Scientist: How can an antibody grip a site where greasy helical side chains lie beside positive charges and a loop with exposed backbone? The target is a helix-turn-helix family protein from Lysobacter.

Target sequence: MPNLATILKDEIARISRKECRRLVDPLKKQVAAQRQDIASLKRERDSLKREVAALNKALNKPGNKAVAAKPQAESEGRHRFSAAGLRTLRKKLGVSAEEFGKLIGASGQSVYNWEQEKARPRQALLQQIAALRGIGKRQAQKLLEAG

Starting antibody Fv: VH: EVQLQQSGAELVKPGASVKLSCTASGFTITFSFIHWVKQRPEQGLEWIGRIIPQYGDIKYDPKFQGKATITADTSSNTAYLQLSSLTSEDTAVYYCARENDDEYWGQGTTLTVSS VL: DIVLTQSQKFMSTSVGDRVSVTCKASQNISSYLAWYQQKPGQSPKALIYSASNRYSGVPDRFTGSGSGTDFTLTISNVQSEDLAEYFCQQDYSSIYTFGGGTKLEIK

A model of the two together, with the target as the first chain:
Amino acid sequence: MPNLATILKDEIARISRKECRRLVDPLKKQVAAQRQDIASLKRERDSLKREVAALNKALNKPGNKAVAAKPQAESEGRHRFSAAGLRTLRKKLGVSAEEFGKLIGASGQSVYNWEQEKARPRQALLQQIAALRGIGKRQAQKLLEAG
Amino acid sequence: EVQLQQSGAELVKPGASVKLSCTASGFTITFSFIHWVKQRPEQGLEWIGRIIPQYGDIKYDPKFQGKATITADTSSNTAYLQLSSLTSEDTAVYYCARENDDEYWGQGTTLTVSS
Amino acid sequence: DIVLTQSQKFMSTSVGDRVSVTCKASQNISSYLAWYQQKPGQSPKALIYSASNRYSGVPDRFTGSGSGTDFTLTISNVQSEDLAEYFCQQDYSSIYTFGGGTKLEIK
């Protein structure tokens, strides 16, 4: 016949395991859902990378030496870069290259380089530049004062 | 066409919360000042606050601190006003407005708080 | 808190008249004052910014004036469609405030 201390020890261990599972199981479900989301995002990323590679390959077909297209970081038609368009926008807003940089989180030198076609903005910055096209001169000044 | 389309009328009970929406078309809200304004029947305009979505920069009138929560979702081009712990004092028309060199107002959302 | 006081809650006028709506700020706000028109059953419409500048499409019979603490919206040659409530609003502070409004009746 097991002694009372052994019976109590076994019962405490059983109850403790039950309570730990009760607390942990919801978290395990959340982690599993997050892992599925991460996997889905990785598949989407890989699909986008393949699409970019295919577009680049089409632009650089074997034997095509007439590629006048400057590096098209993005040609999906949503956020195209134009140095002339950037200069026009900055003039409309009435801001310096440094001030324009402050609006989008870039340096004034970067803005100059983009306008001189020495570099191209990344896609995230292209989205912000596109969003500024709806902004007027007074509003641009208010944005600079708020920041 | 620049437009601000607000969500439909709400009838809610005291103590509840409500979330009103304001969807922009013809411009992106990313760098816009999007304002929320309260107007009680036969009364004036009260500024609640505004958001600059790009910076996550939010200002509230102190009278609405803790009552109102302003958010925005640039992917859906929508700003939101959440009102908590509703009382009869919250019965009003709520406007969203875009501040720019021109200015556009939504059509207003009527909120009625009644038992 | 910047309080805007519109001491005239109601005004009555006739077509062709000239009327002035006043707004007094509780502190110097330079020229950071706007005027709004709200017609019955409609959303507010901005008329004037920076005390004296008309928004595009606003008739030139609407004139804003003043600076500091005392501001005036003047409507010359009042028309029947000017039946509305008029609000001043300050943007001197990052916390905006409105005046109490002035209802204009047209006889």
């Amino acid at each position: 016949m097991p002694n009372l201390a052994t019976i109590l020890k076994d019962e405490i261990a059983r109850i403790s395991r039950k309570e730990c599972r009760r607390l942990v199981d919801p978290l395990k479900k959340q982690v599993a859902a997050q892992r599925q989301d991460i996997a889905s995002l990785k598949r989407e990323r890989d699909s986008l990378k393949r699409e970019v590679a295919a577009l680049n390959k089409a632009l650089n077909k074997p034997g095509n030496k007439a590629v006048a297209a400057k590096p098209q970081a993005e040609s999906e038609g949503r956020h195209r870069f134009s140095a002339a368009g950037l200069r026009t926008l900055r003039k409309k807003l009435g801001v310096s290259a440094e001030e324009f940089g402050k609006l989008i989180g870039a340096s004034g030198q970067s803005v100059y380089n983009w306008e001189q076609e020495k570099a191209r903005p990344r896609q995230a910055l292209l989205q912000q530049i596109a969003a500024l096209r709806g902004i007027g001169k007074r509003q641009a000044q208010k944005l600079l004062e708020a920041g | 066409e620049v437009q601000l389309q607000q969500s439909g009328a709400e009838l809610v009970k005291p103590g509840a919360s409500v979330k009103l929406s304001c969807t922009a078309s013809g411009f992106t809200i990313t760098f816009s000042f999007i304002h929320w304004v309260k107007q009680r029947p036969e009364q004036g305009l009260e500024w609640i606050g505004r958001i600059i979505p790009q910076y996550g920069d939010i200002k509230y009138d102190p009278k609405f601190q803790g009552k109102a929560t302003i958010t925005a979702d640039t992917s859906s081009n929508t700003a939101y006003l959440q009102l908590s712990s509703l009382t009869s004092e919250d019965t009003a028309v709520y406007y969203c407005a875009r501040e720019n060199d021109d200015e556009y107002w939504g059509q207003g959302t009527t909120l009625t708080v009644s038992s | 808190d910047i309080v805007l006081t519109q001491s005239q809650k109601f005004m009555s006028t006739s077509v062709g008249d000239r009327v002035s709506v006043t707004c007094k700020a509780s502190q110097n706000i330079s020229s950071y004052l706007a005027w709004y028109q709200q017609k019955p059953g409609q959303s507010p419409k901005a008329l004037i910014y920076s005390a004296s500048n008309r928004y595009s499409g606003v008739p030139d019979r609407f004139t804003g004036s003043g600076s500091g603490t005392d501001f005036t919206l003047t409507i010359s040659n009042v028309q029947s469609e000017d039946l509305a409530e008029y609000f001043c609003q300050q943007d001197y502070s990052s916390i905006y405030t409105f005046g109490g409004g002035t209802k204009l009746e047209i006889k």

Colleague: All structures and binding effects here are model predictions, not experimental findings. HC and LC mark the antibody's heavy and light chains, each numbered sequentially; residues without a chain label are the target's.

Initially, HC Phe31 rests against Leu103, Ala131, Leu132, Ile135 and Leu143. In CDR-H3, HC Glu99 forms a salt bridge with Lys142, while HC Asn100 and HC Asp101 hydrogen-bond to the backbone between Gly134 and Gln139.

Scientist: Does HC p.Thr28Pro/p.Tyr55Lys/p.Glu103Tyr strengthen binding?

Colleague: Yes, predicted binding strengthens, and all three mutations carry forward. HC Pro28 packs against Ala131, which threonine only grazed. HC Lys55 gives up tyrosine's hydrogen bond to the Leu103 backbone and brushes Gly147, while HC position 103 has no lasting contact either way.

The pose shifts: HC Gln54 takes over the Leu103 bond, and the backbones of HC Phe31 and HC Glu99 bond to Gln139, although CDR-H3 loses bonds to Gly134 and Gly136. No single mutation can take the credit.

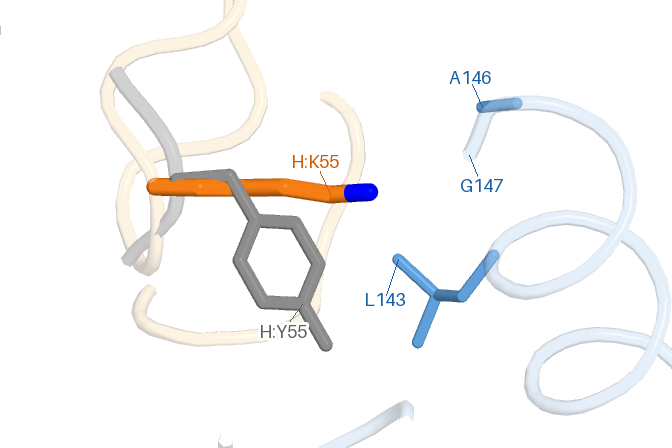
HC p.Tyr55Lys near Leu143, Ala146 and Gly147, with the old side chain gray, the new one orange and target residues blue. Here and below, any dashes link polar atoms that lie close in one sampled model; some don't hold up in repeat predictions, and the text doesn't count them.

Scientist: Assume HC p.Thr30Ser/HC p.Asp101Glu/LC p.Ser93Thr comes next. Is binding predicted to drop?

Colleague: Yes, it is predicted to drop. HC Ser30, lacking threonine's methyl, loosens its contact with Ala131. HC Glu101 keeps aspartate's hydrogen bonds and adds packing against Arg138, and LC position 93 stays unengaged. Lost packing or the longer acid may be responsible, but this step cannot separate them.

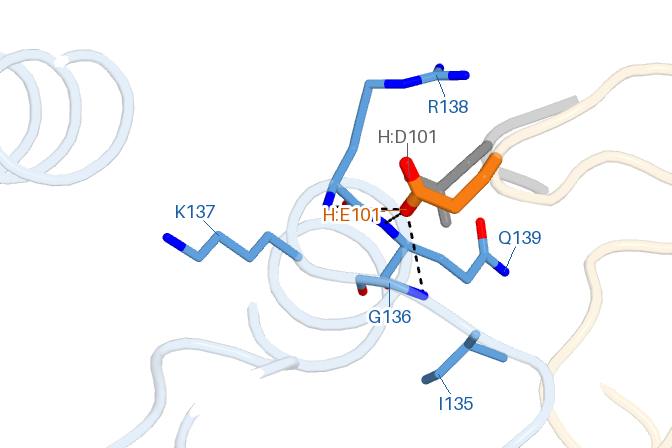
HC p.Asp101Glu beside Gly136, Arg138 and Gln139.

Scientist: Up, down, or flat: how does HC p.Phe31Trp/p.Asp101Val affect binding?

Colleague: Sharply down in the prediction, with no reliable bound arrangement. Tryptophan may be too bulky for phenylalanine's hydrophobic patch, and valine's side chain cannot accept the hydrogen bonds that aspartate takes from the target backbone. Either could matter.

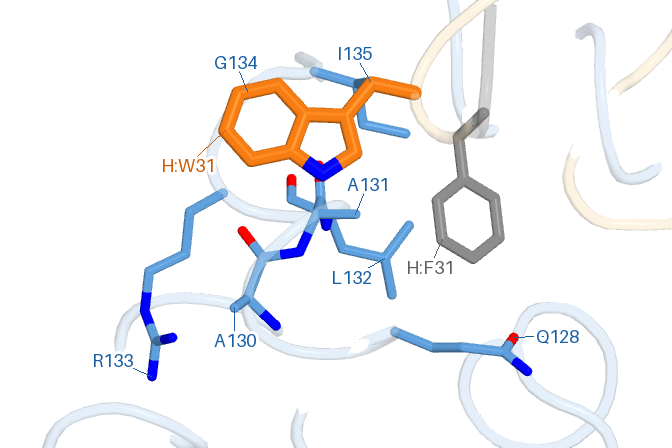
HC p.Phe31Trp, overlaid on the earlier pose, near Ala131, Leu132 and Ile135.

Scientist: Quick check on LC p.Tyr32Gly: gain, loss, or wash?

Colleague: A predicted gain, so it joins the best design so far. This CDR-L1 tyrosine has no stable target contact, and glycine merely skims Arg22. The contacts do not explain the improvement.

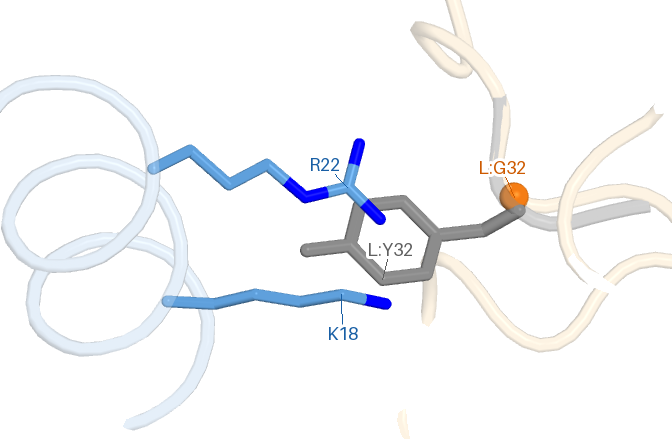
LC p.Tyr32Gly with Lys18 and Arg22.

Scientist: Does HC p.Phe31Met strengthen binding?

Colleague: No, predicted binding gets much weaker. Methionine still reaches Ala131, Leu132 and Leu143 but loses Gln128 and Ile135, and HC Pro28 stops packing against Ala131. A flexible hydrophobic chain apparently covers this patch less well than a broad, flat ring.

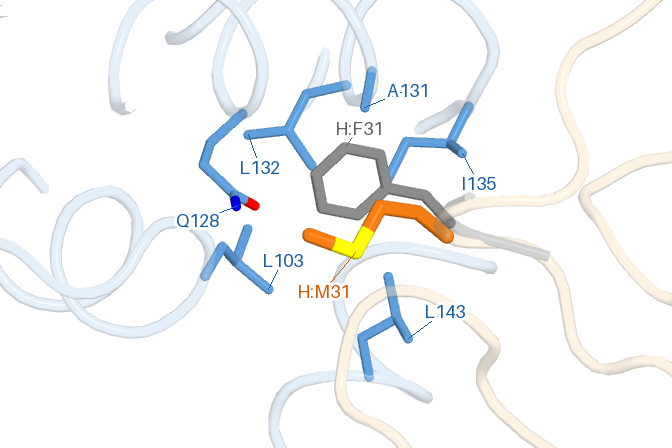
HC p.Phe31Met among Gln128, Ala131, Leu132, Ile135 and Leu143.

Scientist: Suppose HC p.Gln54Glu/HC p.Asp101Gly/LC p.Tyr55Phe is introduced. Is binding predicted to drop?

Colleague: Yes, it is predicted to drop steeply, and the complex becomes uncertain. Beforehand, HC Gln54 bonds to Gln128, HC Asp101 holds the backbone of Gly136, Arg138 and Gln139, and LC Tyr55 grazes Arg138. Removing the aspartate side chain is a plausible cause, though it is not isolated.

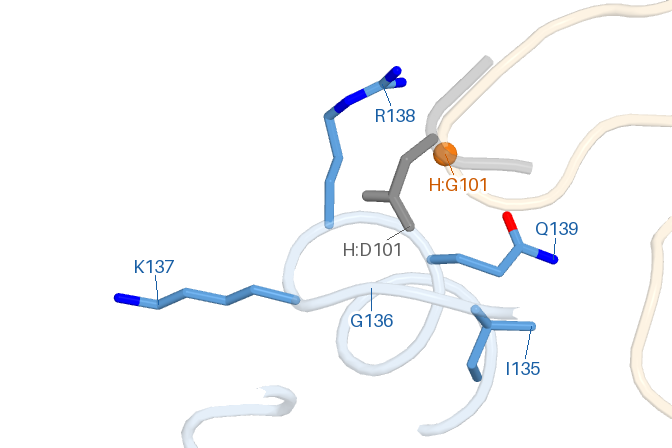
HC p.Asp101Gly, overlaid on the earlier pose, beside Gly136, Arg138 and Gln139.

Scientist: Is HC p.Glu99Val up, down, or flat?

Colleague: Far down, as modelled, without a dependable pose. Glutamate lies against Lys142 and pairs with its positive charge. Short, neutral valine cannot make that salt bridge, which probably explains the loss.

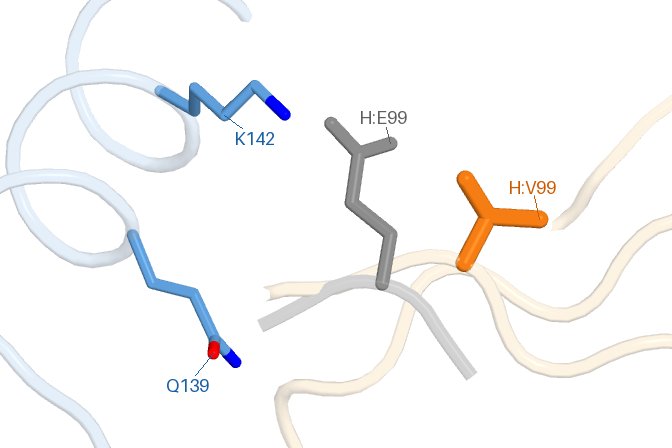
HC p.Glu99Val with Gln139 and Lys142.

Scientist: And HC p.Glu99Tyr: gain, loss, or wash?

Colleague: A large predicted loss, again with no settled placement. Tyrosine offers reach and a hydroxyl but no negative charge for Lys142. Together, the two replacements suggest that the carboxylate matters.

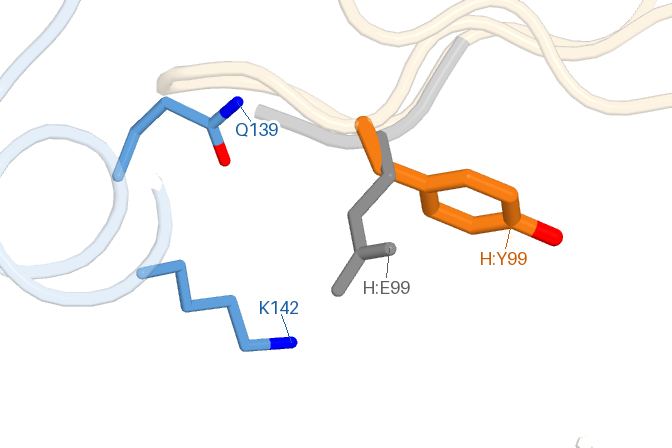
HC p.Glu99Tyr, overlaid on the earlier pose, with Gln139 and Lys142.

Scientist: Does LC p.Tyr49Glu strengthen binding?

Colleague: No, computed binding gets weaker. This framework position keeps its packing against Arg138 and adds a salt bridge to it, but HC Asp101 loses its bond to the Arg138 backbone. The new charge pair may disturb a more valuable interaction.

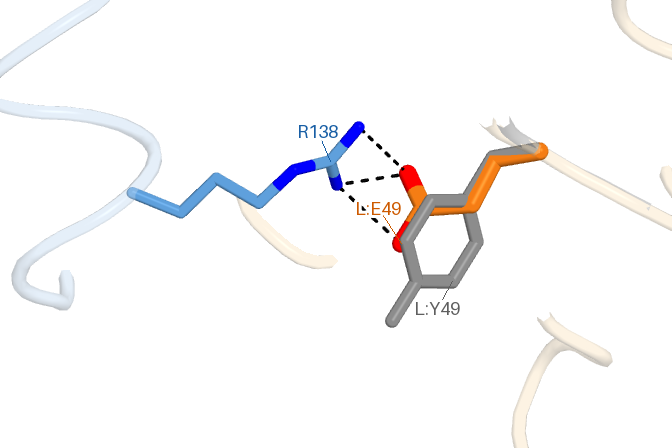
LC p.Tyr49Glu beside Arg138.

Scientist: Assume HC p.Phe31Arg/p.Glu99Tyr/p.Asn100Asp is introduced. Is binding expected to drop?

Colleague: Yes, a large drop is expected, and no trustworthy pose emerges. The mutations remove the ring on the hydrophobic patch, the acid facing Lys142, and an amide that bonds to the Gly134 backbone and lies against Ile135 and Gln139. HC p.Glu99Tyr is already damaging alone, so the others' contributions are unclear.

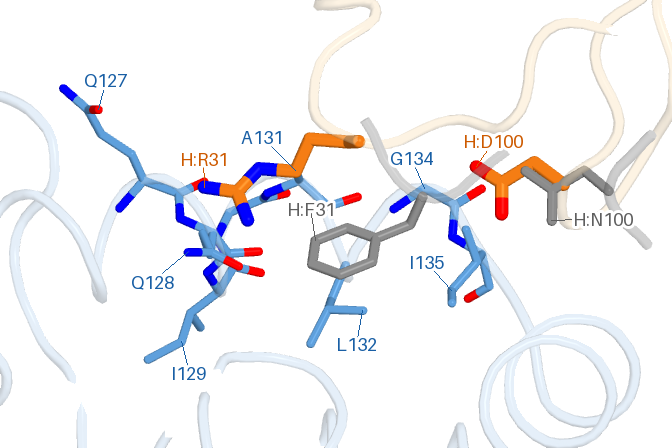
HC p.Phe31Arg/p.Asn100Asp, overlaid on the earlier pose, near Ala131, Leu132, Gly134 and Ile135.

Scientist: Up, down, or flat for HC p.Phe31Arg alone?

Colleague: Far down in predicted binding, with the docking unresolved. Arginine brings a charge to where phenylalanine meets Leu132, Ile135 and Leu143, and stripping water from that charge is probably costly.

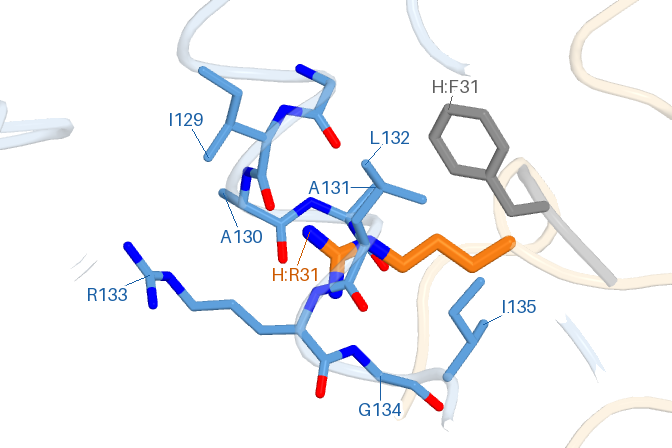
HC p.Phe31Arg, overlaid on the earlier pose, near Gln128, Leu132 and Ile135.

Scientist: Quick check on LC p.Tyr55Asp/p.Ser94Gln: gain, loss, or wash?

Colleague: A large predicted gain, and both mutations are kept. Neither new residue contacts the target steadily, and tyrosine's slight touch on Arg138 disappears. The pose shifts, however: Arg138 leaves LC Tyr49, bonds to LC Ser50 and packs against HC Asp101, while the Gly136 backbone bond passes from HC Asp101 to HC Asn100. Extra negative charge near this basic stretch may help indirectly, but neither mutation is tested alone.

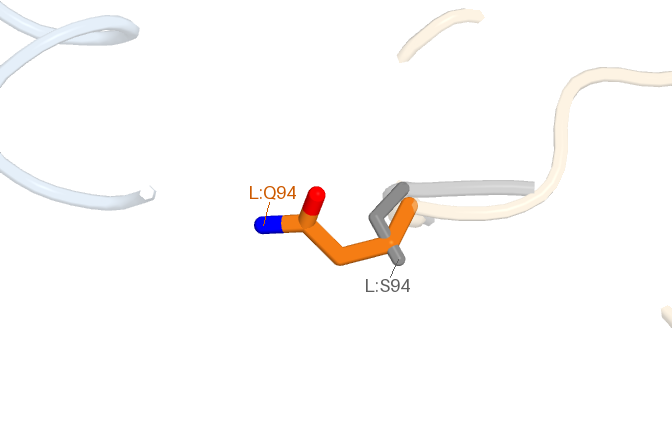
LC p.Ser94Gln, with no target residue close enough to draw.

Scientist: Does HC p.Asp101Leu/LC p.Gly32Ser/LC p.Ser50Thr strengthen binding?

Colleague: No, predicted binding gets much weaker, leaving no credible pose. Leucine cannot reproduce aspartate's side-chain bonds to the backbone of Arg138 and Gln139. LC Gly32 brushes Arg138 and LC Ser50 bonds to it, so enlarging them could also contribute.

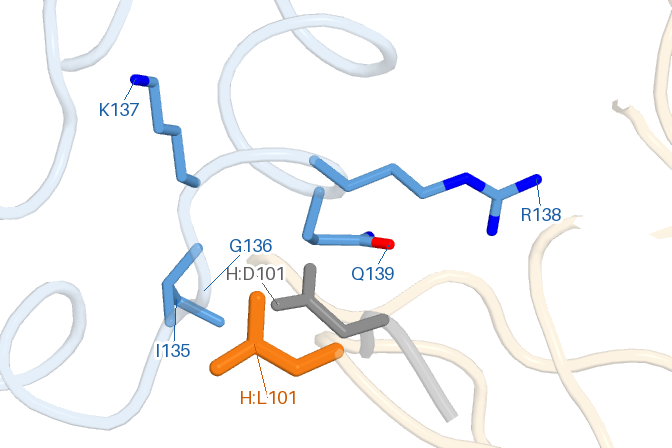
HC p.Asp101Leu, overlaid on the earlier pose, beside Gly136, Arg138 and Gln139.

Scientist: Suppose HC p.Asp57Glu is introduced. Is binding predicted to drop?

Colleague: No, it is predicted to stay about level. The longer CDR-H2 side chain packs against Ala146, which aspartate scarcely reaches. That contact seems to add little, and the mutation is not kept.

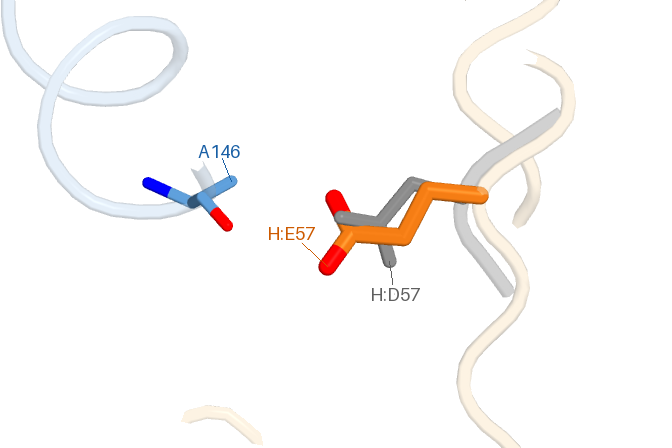
HC p.Asp57Glu beside Ala146.

Scientist: Which design is best overall?

Colleague: The one combining HC p.Thr28Pro/p.Tyr55Lys/p.Glu103Tyr with LC p.Tyr32Gly/p.Tyr55Asp/p.Ser94Gln. It is predicted to bind far better than the start, with a confidently modelled interface.

Its sequence: VH: EVQLQQSGAELVKPGASVKLSCTASGFPITFSFIHWVKQRPEQGLEWIGRIIPQKGDIKYDPKFQGKATITADTSSNTAYLQLSSLTSEDTAVYYCARENDDYYWGQGTTLTVSS VL: DIVLTQSQKFMSTSVGDRVSVTCKASQNISSGLAWYQQKPGQSPKALIYSASNRDSGVPDRFTGSGSGTDFTLTISNVQSEDLAEYFCQQDYSQIYTFGGGTKLEIK

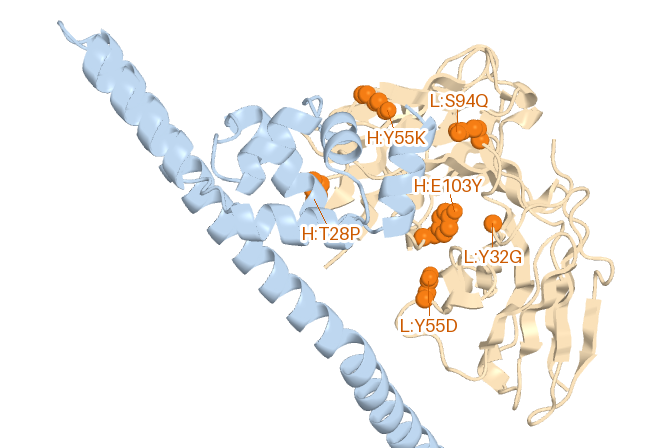
The whole final complex, with the target pale blue, the binder pale orange and side chains that differ from the start as orange spheres.

Scientist: So what does this target want from a binder?

Colleague: The predictions favor phenylalanine at HC position 31 on the hydrophobic patch, supported by HC Pro28 and HC Thr30 against Ala131, and HC Phe33 and HC Ile52 against Leu143. They favor acids facing Arg138 and Lys142, supplied by HC Glu99 and LC Asp91. Along the backbone from Gly134 to Gln139, they favor the short polar side chains of HC Asn100 and HC Asp101, although these two are only ever mutated alongside others.

The predicted gains come from changes around this core. Avoid methionine or arginine at HC position 31, avoid losing the acid at HC position 99, and do not assume that an extra salt bridge or contact improves the design.